Matching a mixed-charge surface on Methionine--tRNA ligase

How does a small protein grip a surface that carries both kinds of charge and a greasy patch between them? That is the problem posed by this site on bacterial Methionine--tRNA ligase, the enzyme that attaches methionine to its tRNA. The target's E31 and E33 are acidic, its K34, R64, K67 and K71 are basic, and I30, P65 and I69 offer oily surface. A binder has to place opposite charges and greasy side chains in the right spots. Every structure and outcome here is computed; nothing has been measured in a laboratory.

Target sequence: MISMIRELIEKNYIQCQNFDKLDMRVGQIIEAEKVEKSNKLLKIQVDLGFEKKQIVSCIAKSVRPQKLIGKKVIVVANLKPAKLMGIESQGMILACGEQDDDLEIPFIKDKEIGSIVS

The binder is a 91-residue minibinder that meets the target mainly through four strands. Each design below changes the best design so far.

Starting binder sequence: SNNYDFTAKLVDDDVEKGEYGLLFKDEEKGVLVNVIVQEDKENKGKYRIEEAEMFVDGKELSKEEVEKFLEENKDRLLELAKETIEKVLAQ

Structure prediction before any mutation:
């Protein structure tokens, strides 16, 4: 058991039970705007159905805020709140890419707001 | 029709291109209208809607429903868009 756990850590594997700790949901973006004095941050209001969350995301160089409104995204909803440039972020929106100006947001087309993502 | 009580926010812009992203909200009716307006290069201060999306209680309306909404509300939205753009640019 200890040897298997050490092998997983060395290969950077995680157990399935650790993935299950994430609360990922479909959220709809209802507002988005650039953060003043930042060329990297958007302040985003996301509707999860039973609650709304403010998320600060580092996608401004890749995504025009107007193009996000109404879109359904994958939200990690159970992150501890954090502040980015003094603005509270209450979750994370998934993005794909390695360069700040070449990110892509995975969108959900036809699932209800608040749906579990797993 | 004129039964909406919209507020407007300038979401983003490209002033050189005369292109403006606006979000209109009616909180009581649960309505969002997300538009891109274009300023006419030959008639400054005149705008047209290039793109529009509409959501009611989070549900996106069909293209036909948006077109019908615009037939009834476009002029009011454009006037509110103009006011919002000018207010922001004057700051």
């Amino acid at each position: 058991m200890i040897s298997m756990i050490r092998e997983l850590i060395e290969k950077n594997y995680i157990q399935c039970q650790n993935f299950d700790k994430l609360d990922m949901r479909v959220g709809q973006i209802i507002e988005a705007e650039k953060v003043e004095k930042s060329n990297k941050l958007l302040k985003i209001q996301v509707d999860l159905g039973f609650e709304k969350k403010q998320i600060v995301s580092c996608i401004a160089k890749s995504v025009r805020p107007q193009k996000l409104i109404g879109k359904k995204v994958i939200v990690v909803a159970n992150l501890k709140p954090a502040k980015l440039m003094g603005i509270e972020s209450q979750g994370m929106i998934l993005a794909c890419g390695e360069q700040d100006d070449d990110l892509e947001i995975p969108f959900i087309k036809d699932k209800e707001i608040g749906s579990i993502v797993s | 029709s004129n039964n909406y009580d919209f507020t407007a926010k300038l979401v983003d812009d490209d002033v050189e291109k005369g292109e403006y992203g606006l979000l209109f909200k009616d909180e009581e009716k649960g309505v969002l209208v997300n538009v891109i307006v274009q300023e006419d290069k030959e008639n400054k201060g005149k705008y047209r809607i290039e793109e529009a999306e509409m959501f009611v209680d989070g549900k996106e309306l069909s293209k036909e429903e948006v077109e019908k909404f615009l037939e009834e509300n476009k002029d009011r939205l454009l006037e509110l868009a103009k006011e919002t753009i000018e207010k922001v640019l004057a700051q």

Problem: D12 sits on the binder's strand 1. What does the mutation D12H do?

Solution: It comes out far behind in the prediction, so D12 stays. D12 forms a salt bridge with the target's R64 and a hydrogen bond to the backbone of Q66. The model of H12 is too uncertain to read contacts from, but histidine lacks the negative charge that suits R64, which probably hurts.

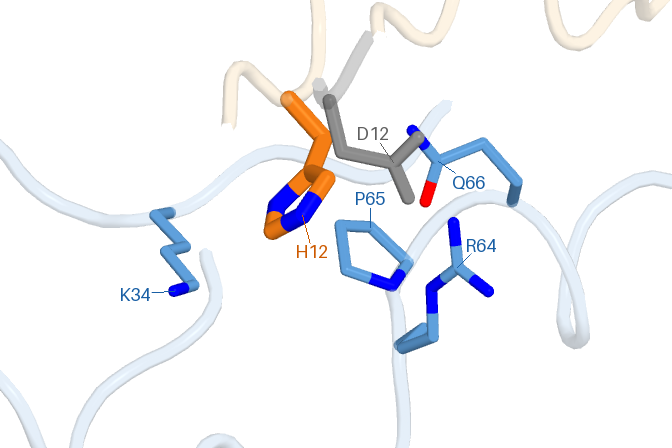
Close-up of D12H, with the old side chain in gray, the new one in orange and the target's K34, R64, P65 and Q66 in blue. Here and below, any dashes link polar atoms that lie close in one sampled model; only those that persist from model to model count as bonds in the text.

Problem: On strand 2, the mutation Y20L swaps an aromatic ring for a smaller greasy side chain. How does it fare?

Solution: Predicted affinity stays about the same, and Y20 is kept. Both side chains only graze the target's R64, so there is little at this position to gain or lose.

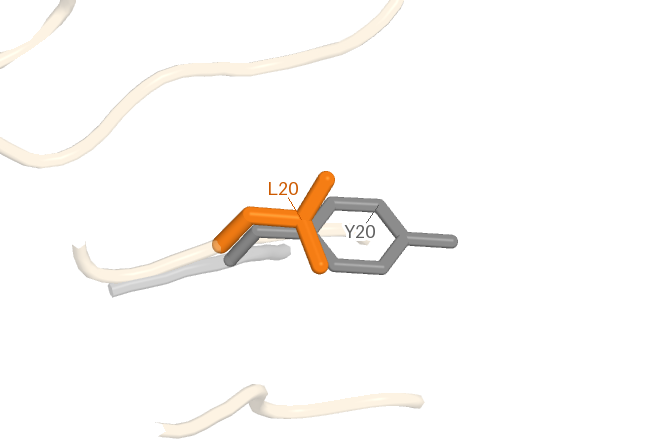
Close-up of Y20L, where no target residue is close enough to be drawn.

Problem: The next design pairs K25R on strand 2 with I36W on strand 3. One keeps a positive charge; the other adds bulk. What is the result?

Solution: The pair ranks worse, and neither mutation is carried forward. Before the change, K25 makes a salt bridge with the target's E31 and I36 rests against Q66. The new interface is not modelled confidently, and the two effects cannot be separated.

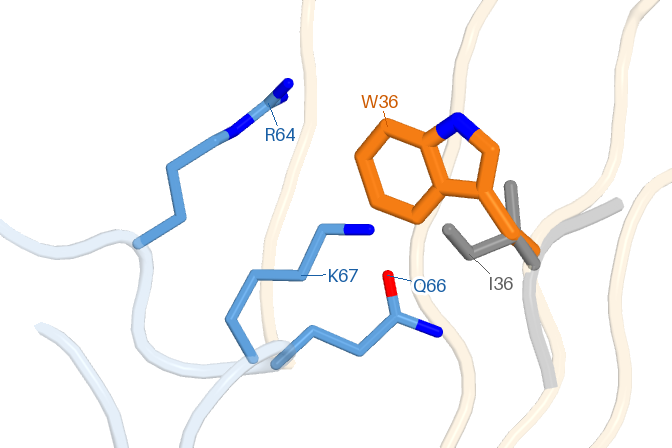
Close-up of I36W beside the target's R64, Q66 and K67.

Problem: I36H on strand 3 is combined with E53R on strand 4, which turns an acid into a base. Does the pair help or hurt?

Solution: It is predicted to diminish binding by a wide margin, so I36 and E53 remain. E53 starts in a salt bridge with the target's K71; arginine would bring a like charge there, a plausible part of the loss. The model is unreliable, though, and I36H may share the blame.

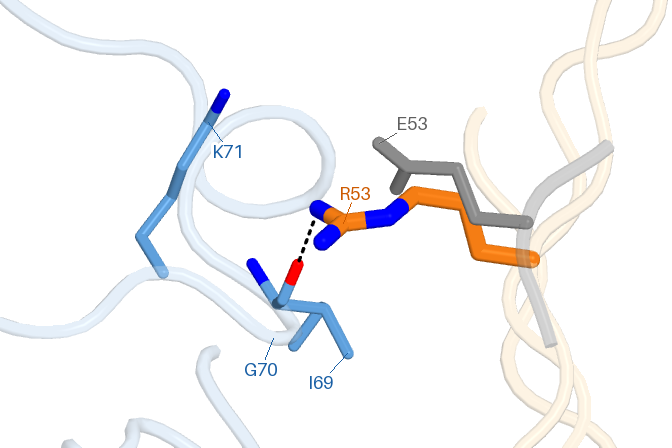
Close-up of E53R beside the target's I69, G70 and K71.

Problem: L23V on strand 2 and I36V on strand 3 both trim greasy side chains. What does the trimming do?

Solution: Predicted affinity is roughly unchanged, and the best design so far stands. V23 keeps its contact with the target's I69 but loses the one with E31, while V36 still covers Q66. Small gains and losses elsewhere may offset one another.

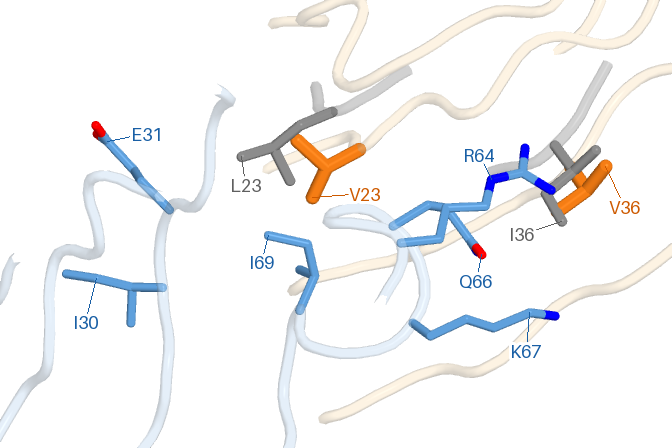
Close-up of L23V and I36V beside the target's I30, E31, R64, Q66, K67 and I69.

Problem: E19Q, on strand 2, keeps nearly the same size and shape but removes the charge. Is shape enough?

Solution: Predicted affinity falls, and E19 is retained. E19 holds the target's R64 in a salt bridge, whereas Q19 hardly meets it. The lost charge is the likely reason.

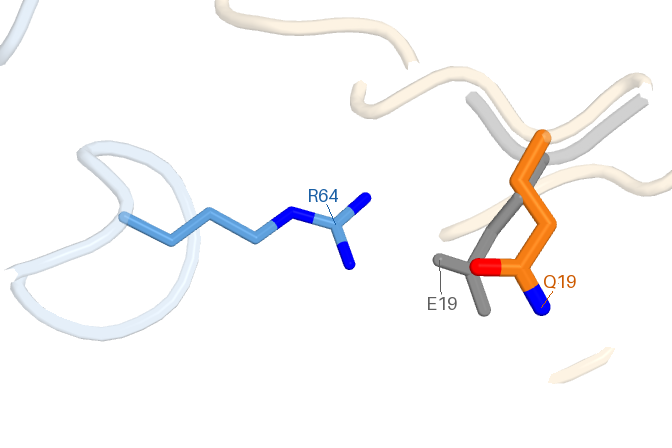
Close-up of E19Q beside the target's R64.

Problem: V11I on strand 1 and N34Q on strand 3 each add a little length or bulk. Can the interface absorb both?

Solution: The design comes out far behind in the prediction, and both mutations are dropped. V11 originally nestles against the target's P65, Q66 and I69, while N34 hydrogen-bonds to Q66, including its backbone. With no trustworthy pose for the pair, the contacts do not show which mutation does the harm.

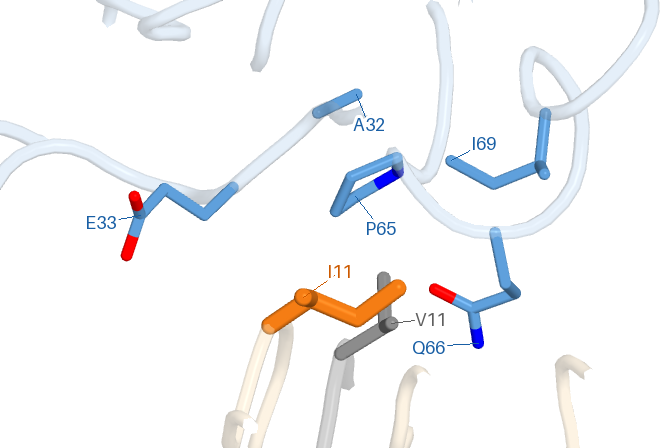
Close-up of V11I beside the target's A32, E33, P65, Q66 and I69.

Problem: L32K, on strand 3, replaces a greasy side chain with a charged one. What follows?

Solution: This design ranks far worse, and L32 stays. L32 lies against the target's I30, an oily partner that offers nothing to a positive charge. That mismatch is a reasonable inference, although the modelled interface is not reliable.

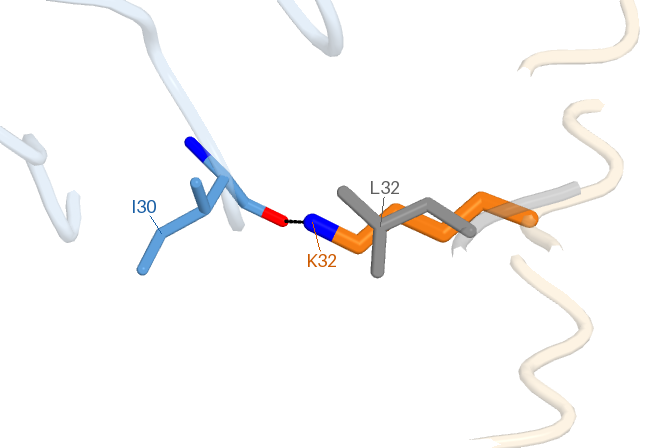
Close-up of L32K beside the target's I30.

Problem: Position 19 on strand 2 returns with E19N, a shorter and uncharged side chain. How does it compare with glutamate?

Solution: It is predicted to weaken binding, so E19 is kept again. N19 does form a hydrogen bond with the target's R64, but the salt bridge is gone. A neutral contact seems a poor substitute for opposite charges; D12 also loses its hydrogen bond to the backbone of Q66.

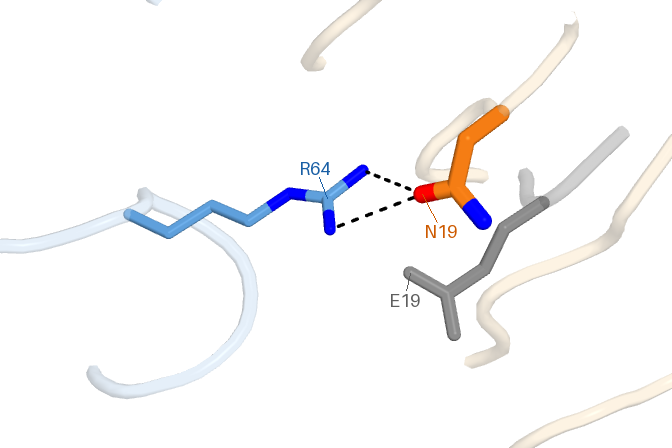
Close-up of E19N beside the target's R64.

Problem: N34F, on strand 3, exchanges a small polar side chain for a large aromatic one. What is the outcome?

Solution: Predicted affinity drops sharply, and N34 remains. N34 hydrogen-bonds to the target's Q66 through both its side chain and its backbone. Phenylalanine's side chain cannot make those bonds, which probably matters, though the variant has no dependable pose.

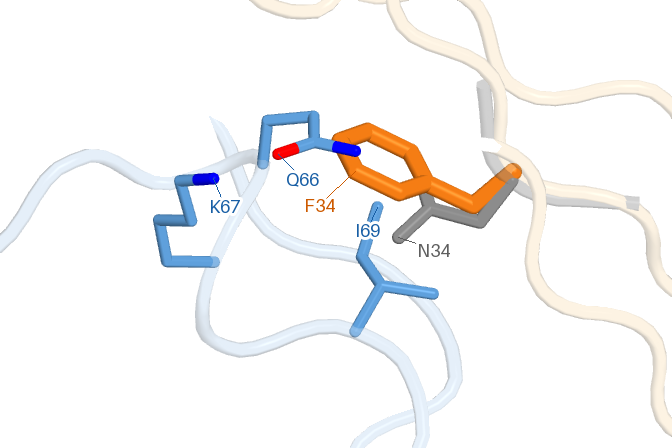
Close-up of N34F, laid onto the earlier design's pose, beside the target's Q66, K67 and I69.

Problem: E19L puts a greasy side chain at position 19. Can oil replace charge here?

Solution: It ranks far worse, leaving E19 in place. Leucine can neither pair with the charge of the target's R64 nor hydrogen-bond to it, a likely cause. The new interface itself is not confidently modelled.

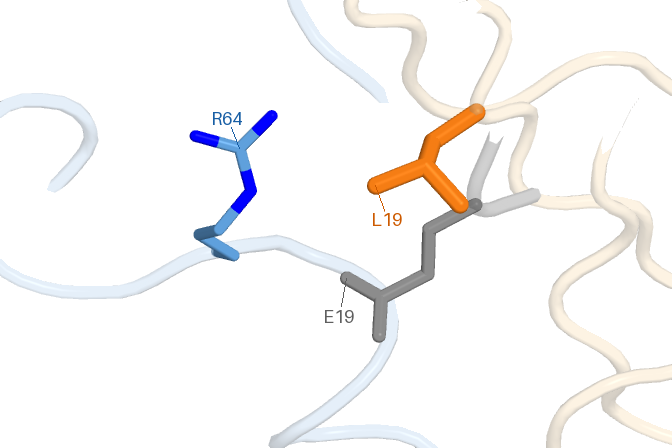
Close-up of E19L beside the target's R64.

Problem: V11M on strand 1 comes with E51Q on strand 4. One lengthens a greasy side chain; the other removes a charge. What happens?

Solution: The pair comes out ahead in the prediction and becomes the best design so far, carrying M11 and Q51. M11 keeps the contacts with the target's P65, Q66 and I69, and its backbone now hydrogen-bonds with that of K34. Q51 gives up E51's salt bridge with K67. Credit cannot yet be divided between the two.

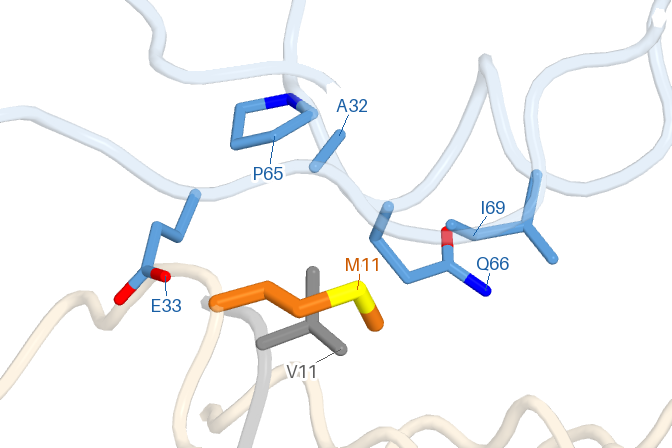
Close-up of V11M beside the target's A32, E33, P65, Q66 and I69.

Problem: Now M11V, on strand 1, joins F55W, a larger aromatic on strand 4. Does this pair improve matters?

Solution: Predicted affinity decreases, and M11 and F55 stay. V11 loses its contact with the target's I69 and the backbone hydrogen bond with K34. W55 still covers I69 and G70, as F55 does, so its own effect is unclear.

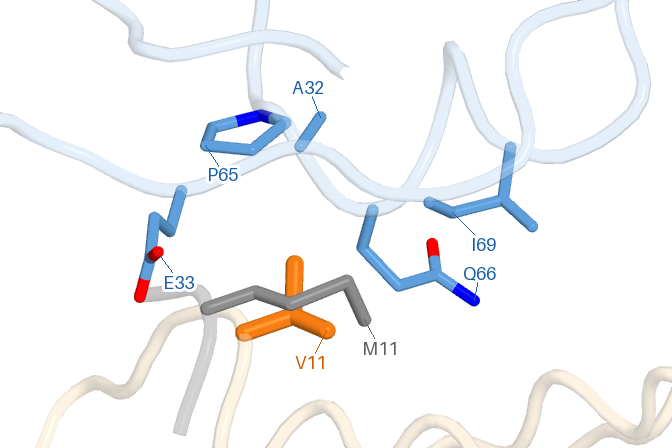
Close-up of M11V beside the target's A32, E33, P65, Q66 and I69.

Problem: What if M11V is made alone?

Solution: It too ranks worse, so M11 is kept. V11 still touches the target's P65, Q66 and I69, but the backbone hydrogen bond with K34 disappears and F55 loses I69. With Q51 present, then, methionine is predicted to beat valine, perhaps because it is longer and more flexible.

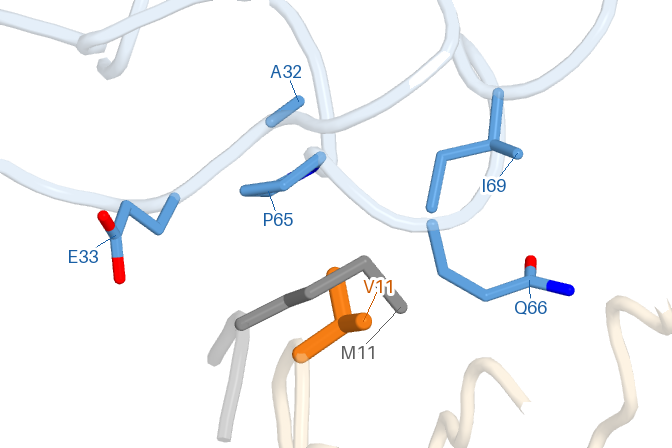
Close-up of the single mutation M11V beside the target's A32, E33, P65, Q66 and I69.

Problem: M11Y on strand 1 is paired with F55S on strand 4. One brings in an aromatic ring; the other removes one. Where does that lead?

Solution: Far behind in the prediction, and neither is adopted. Y11 still covers the target's P65, Q66 and I69, but S55 trades greasy contact with I69 and G70 for a hydrogen bond to Q28. New salt bridges from E53 and E60 to K71 do not rescue the design. The blame cannot be split.

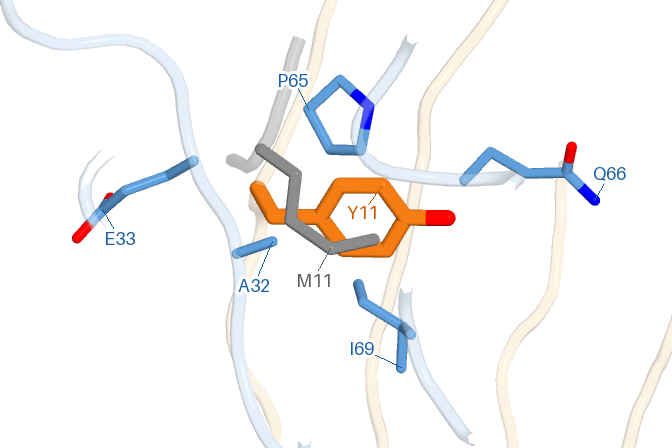
Close-up of M11Y beside the target's A32, E33, P65, Q66 and I69.

Problem: L32I, on strand 3, keeps the same atoms but branches them closer to the backbone. Does the shape matter?

Solution: It is predicted to diminish binding, and L32 stays. I32 still rests on the target's I30, so the local contact does not explain the result. Elsewhere, D12 and N34 each lose a hydrogen bond to Q66, which may contribute.

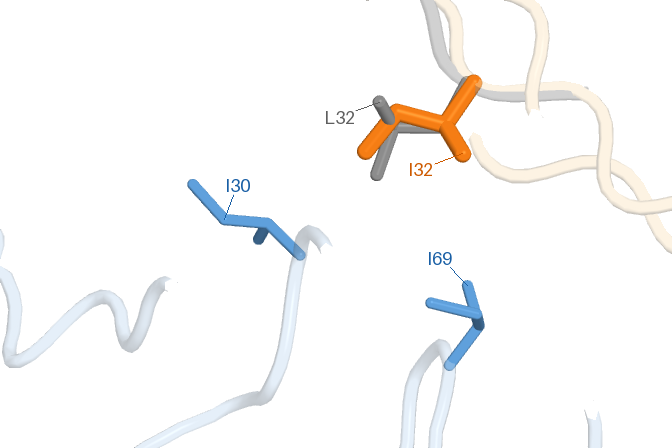
Close-up of L32I beside the target's I30 and I69.

Problem: E53L on strand 4 replaces an acid with a greasy side chain. What does it do?

Solution: Predicted affinity falls steeply, so E53 is retained. In the best design so far, E53 only brushes the target's I69, and the variant's pose is unreliable. The contacts do not explain so large a loss.

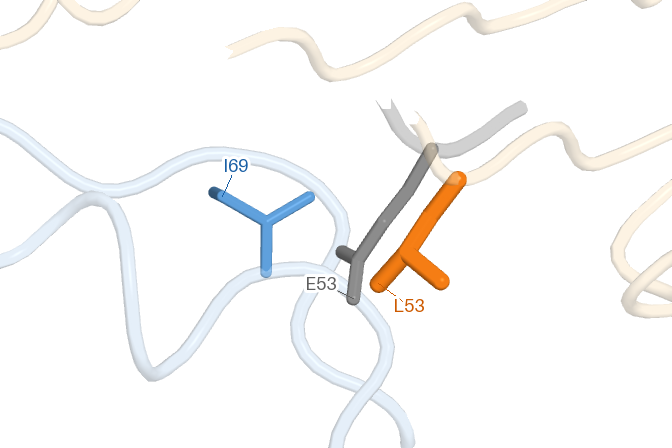
Close-up of E53L beside the target's I69.

Problem: L32M, on strand 3, offers a longer, unbranched greasy side chain. How does it rank?

Solution: It ranks better and becomes the best design so far. M32 keeps the contact with the target's I30, and K25 gains a hydrogen bond to the backbone of I30. E27 now sits near the like-charged E31, an apparent drawback that does not cancel the predicted gain.

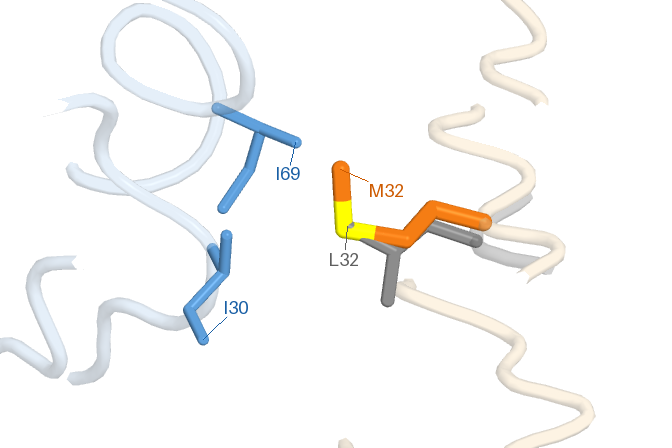
Close-up of L32M beside the target's I30 and I69.

The overall best design carries V11M, L32M and E51Q, and its predicted affinity is far above that of the starting binder.

Final binder sequence: SNNYDFTAKLMDDDVEKGEYGLLFKDEEKGVMVNVIVQEDKENKGKYRIEQAEMFVDGKELSKEEVEKFLEENKDRLLELAKETIEKVLAQ

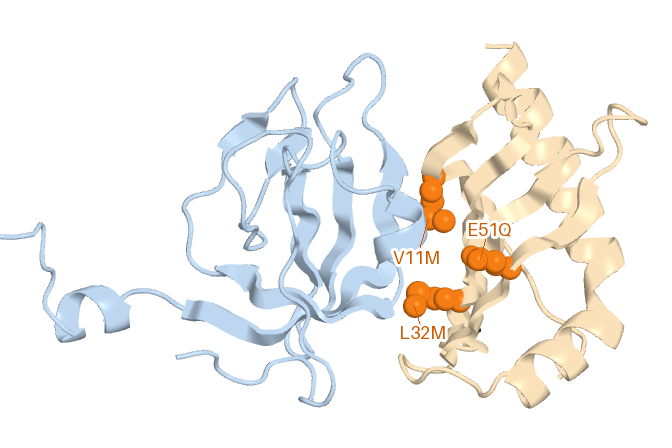
The whole final complex, with the target in pale blue, the binder in pale orange and the side chains that differ from the start as orange spheres.

What does this target want from a binder? The predictions favor acids at positions 12 and 19, facing the target's R64: every replacement tried there ranks worse, including neutral ones that keep a similar size or a hydrogen bond. They favor greasy, flexible side chains at 11 and 32. Methionine beats valine at 11, and at 32 it beats leucine, which in turn beats isoleucine and lysine. N34 appears valuable for its hydrogen bonds to Q66; phenylalanine there is costly, and glutamine fails alongside another mutation.

Other lessons are looser. K9 and K25 suit the acidic E31 and E33, but K9 is never varied and K25R is tried only in a pair. F55 supplies greasy cover for I69 and G70, though its replacements also come in pairs. Position 36 tolerates valine alongside L23V, while tryptophan and histidine appear only in losing pairs. E53 is best left acidic, for reasons the contacts leave open, and the separate effect of E51Q is unknown. Above all, the predictions advise against removing the acids that face R64 or putting a charge against I30.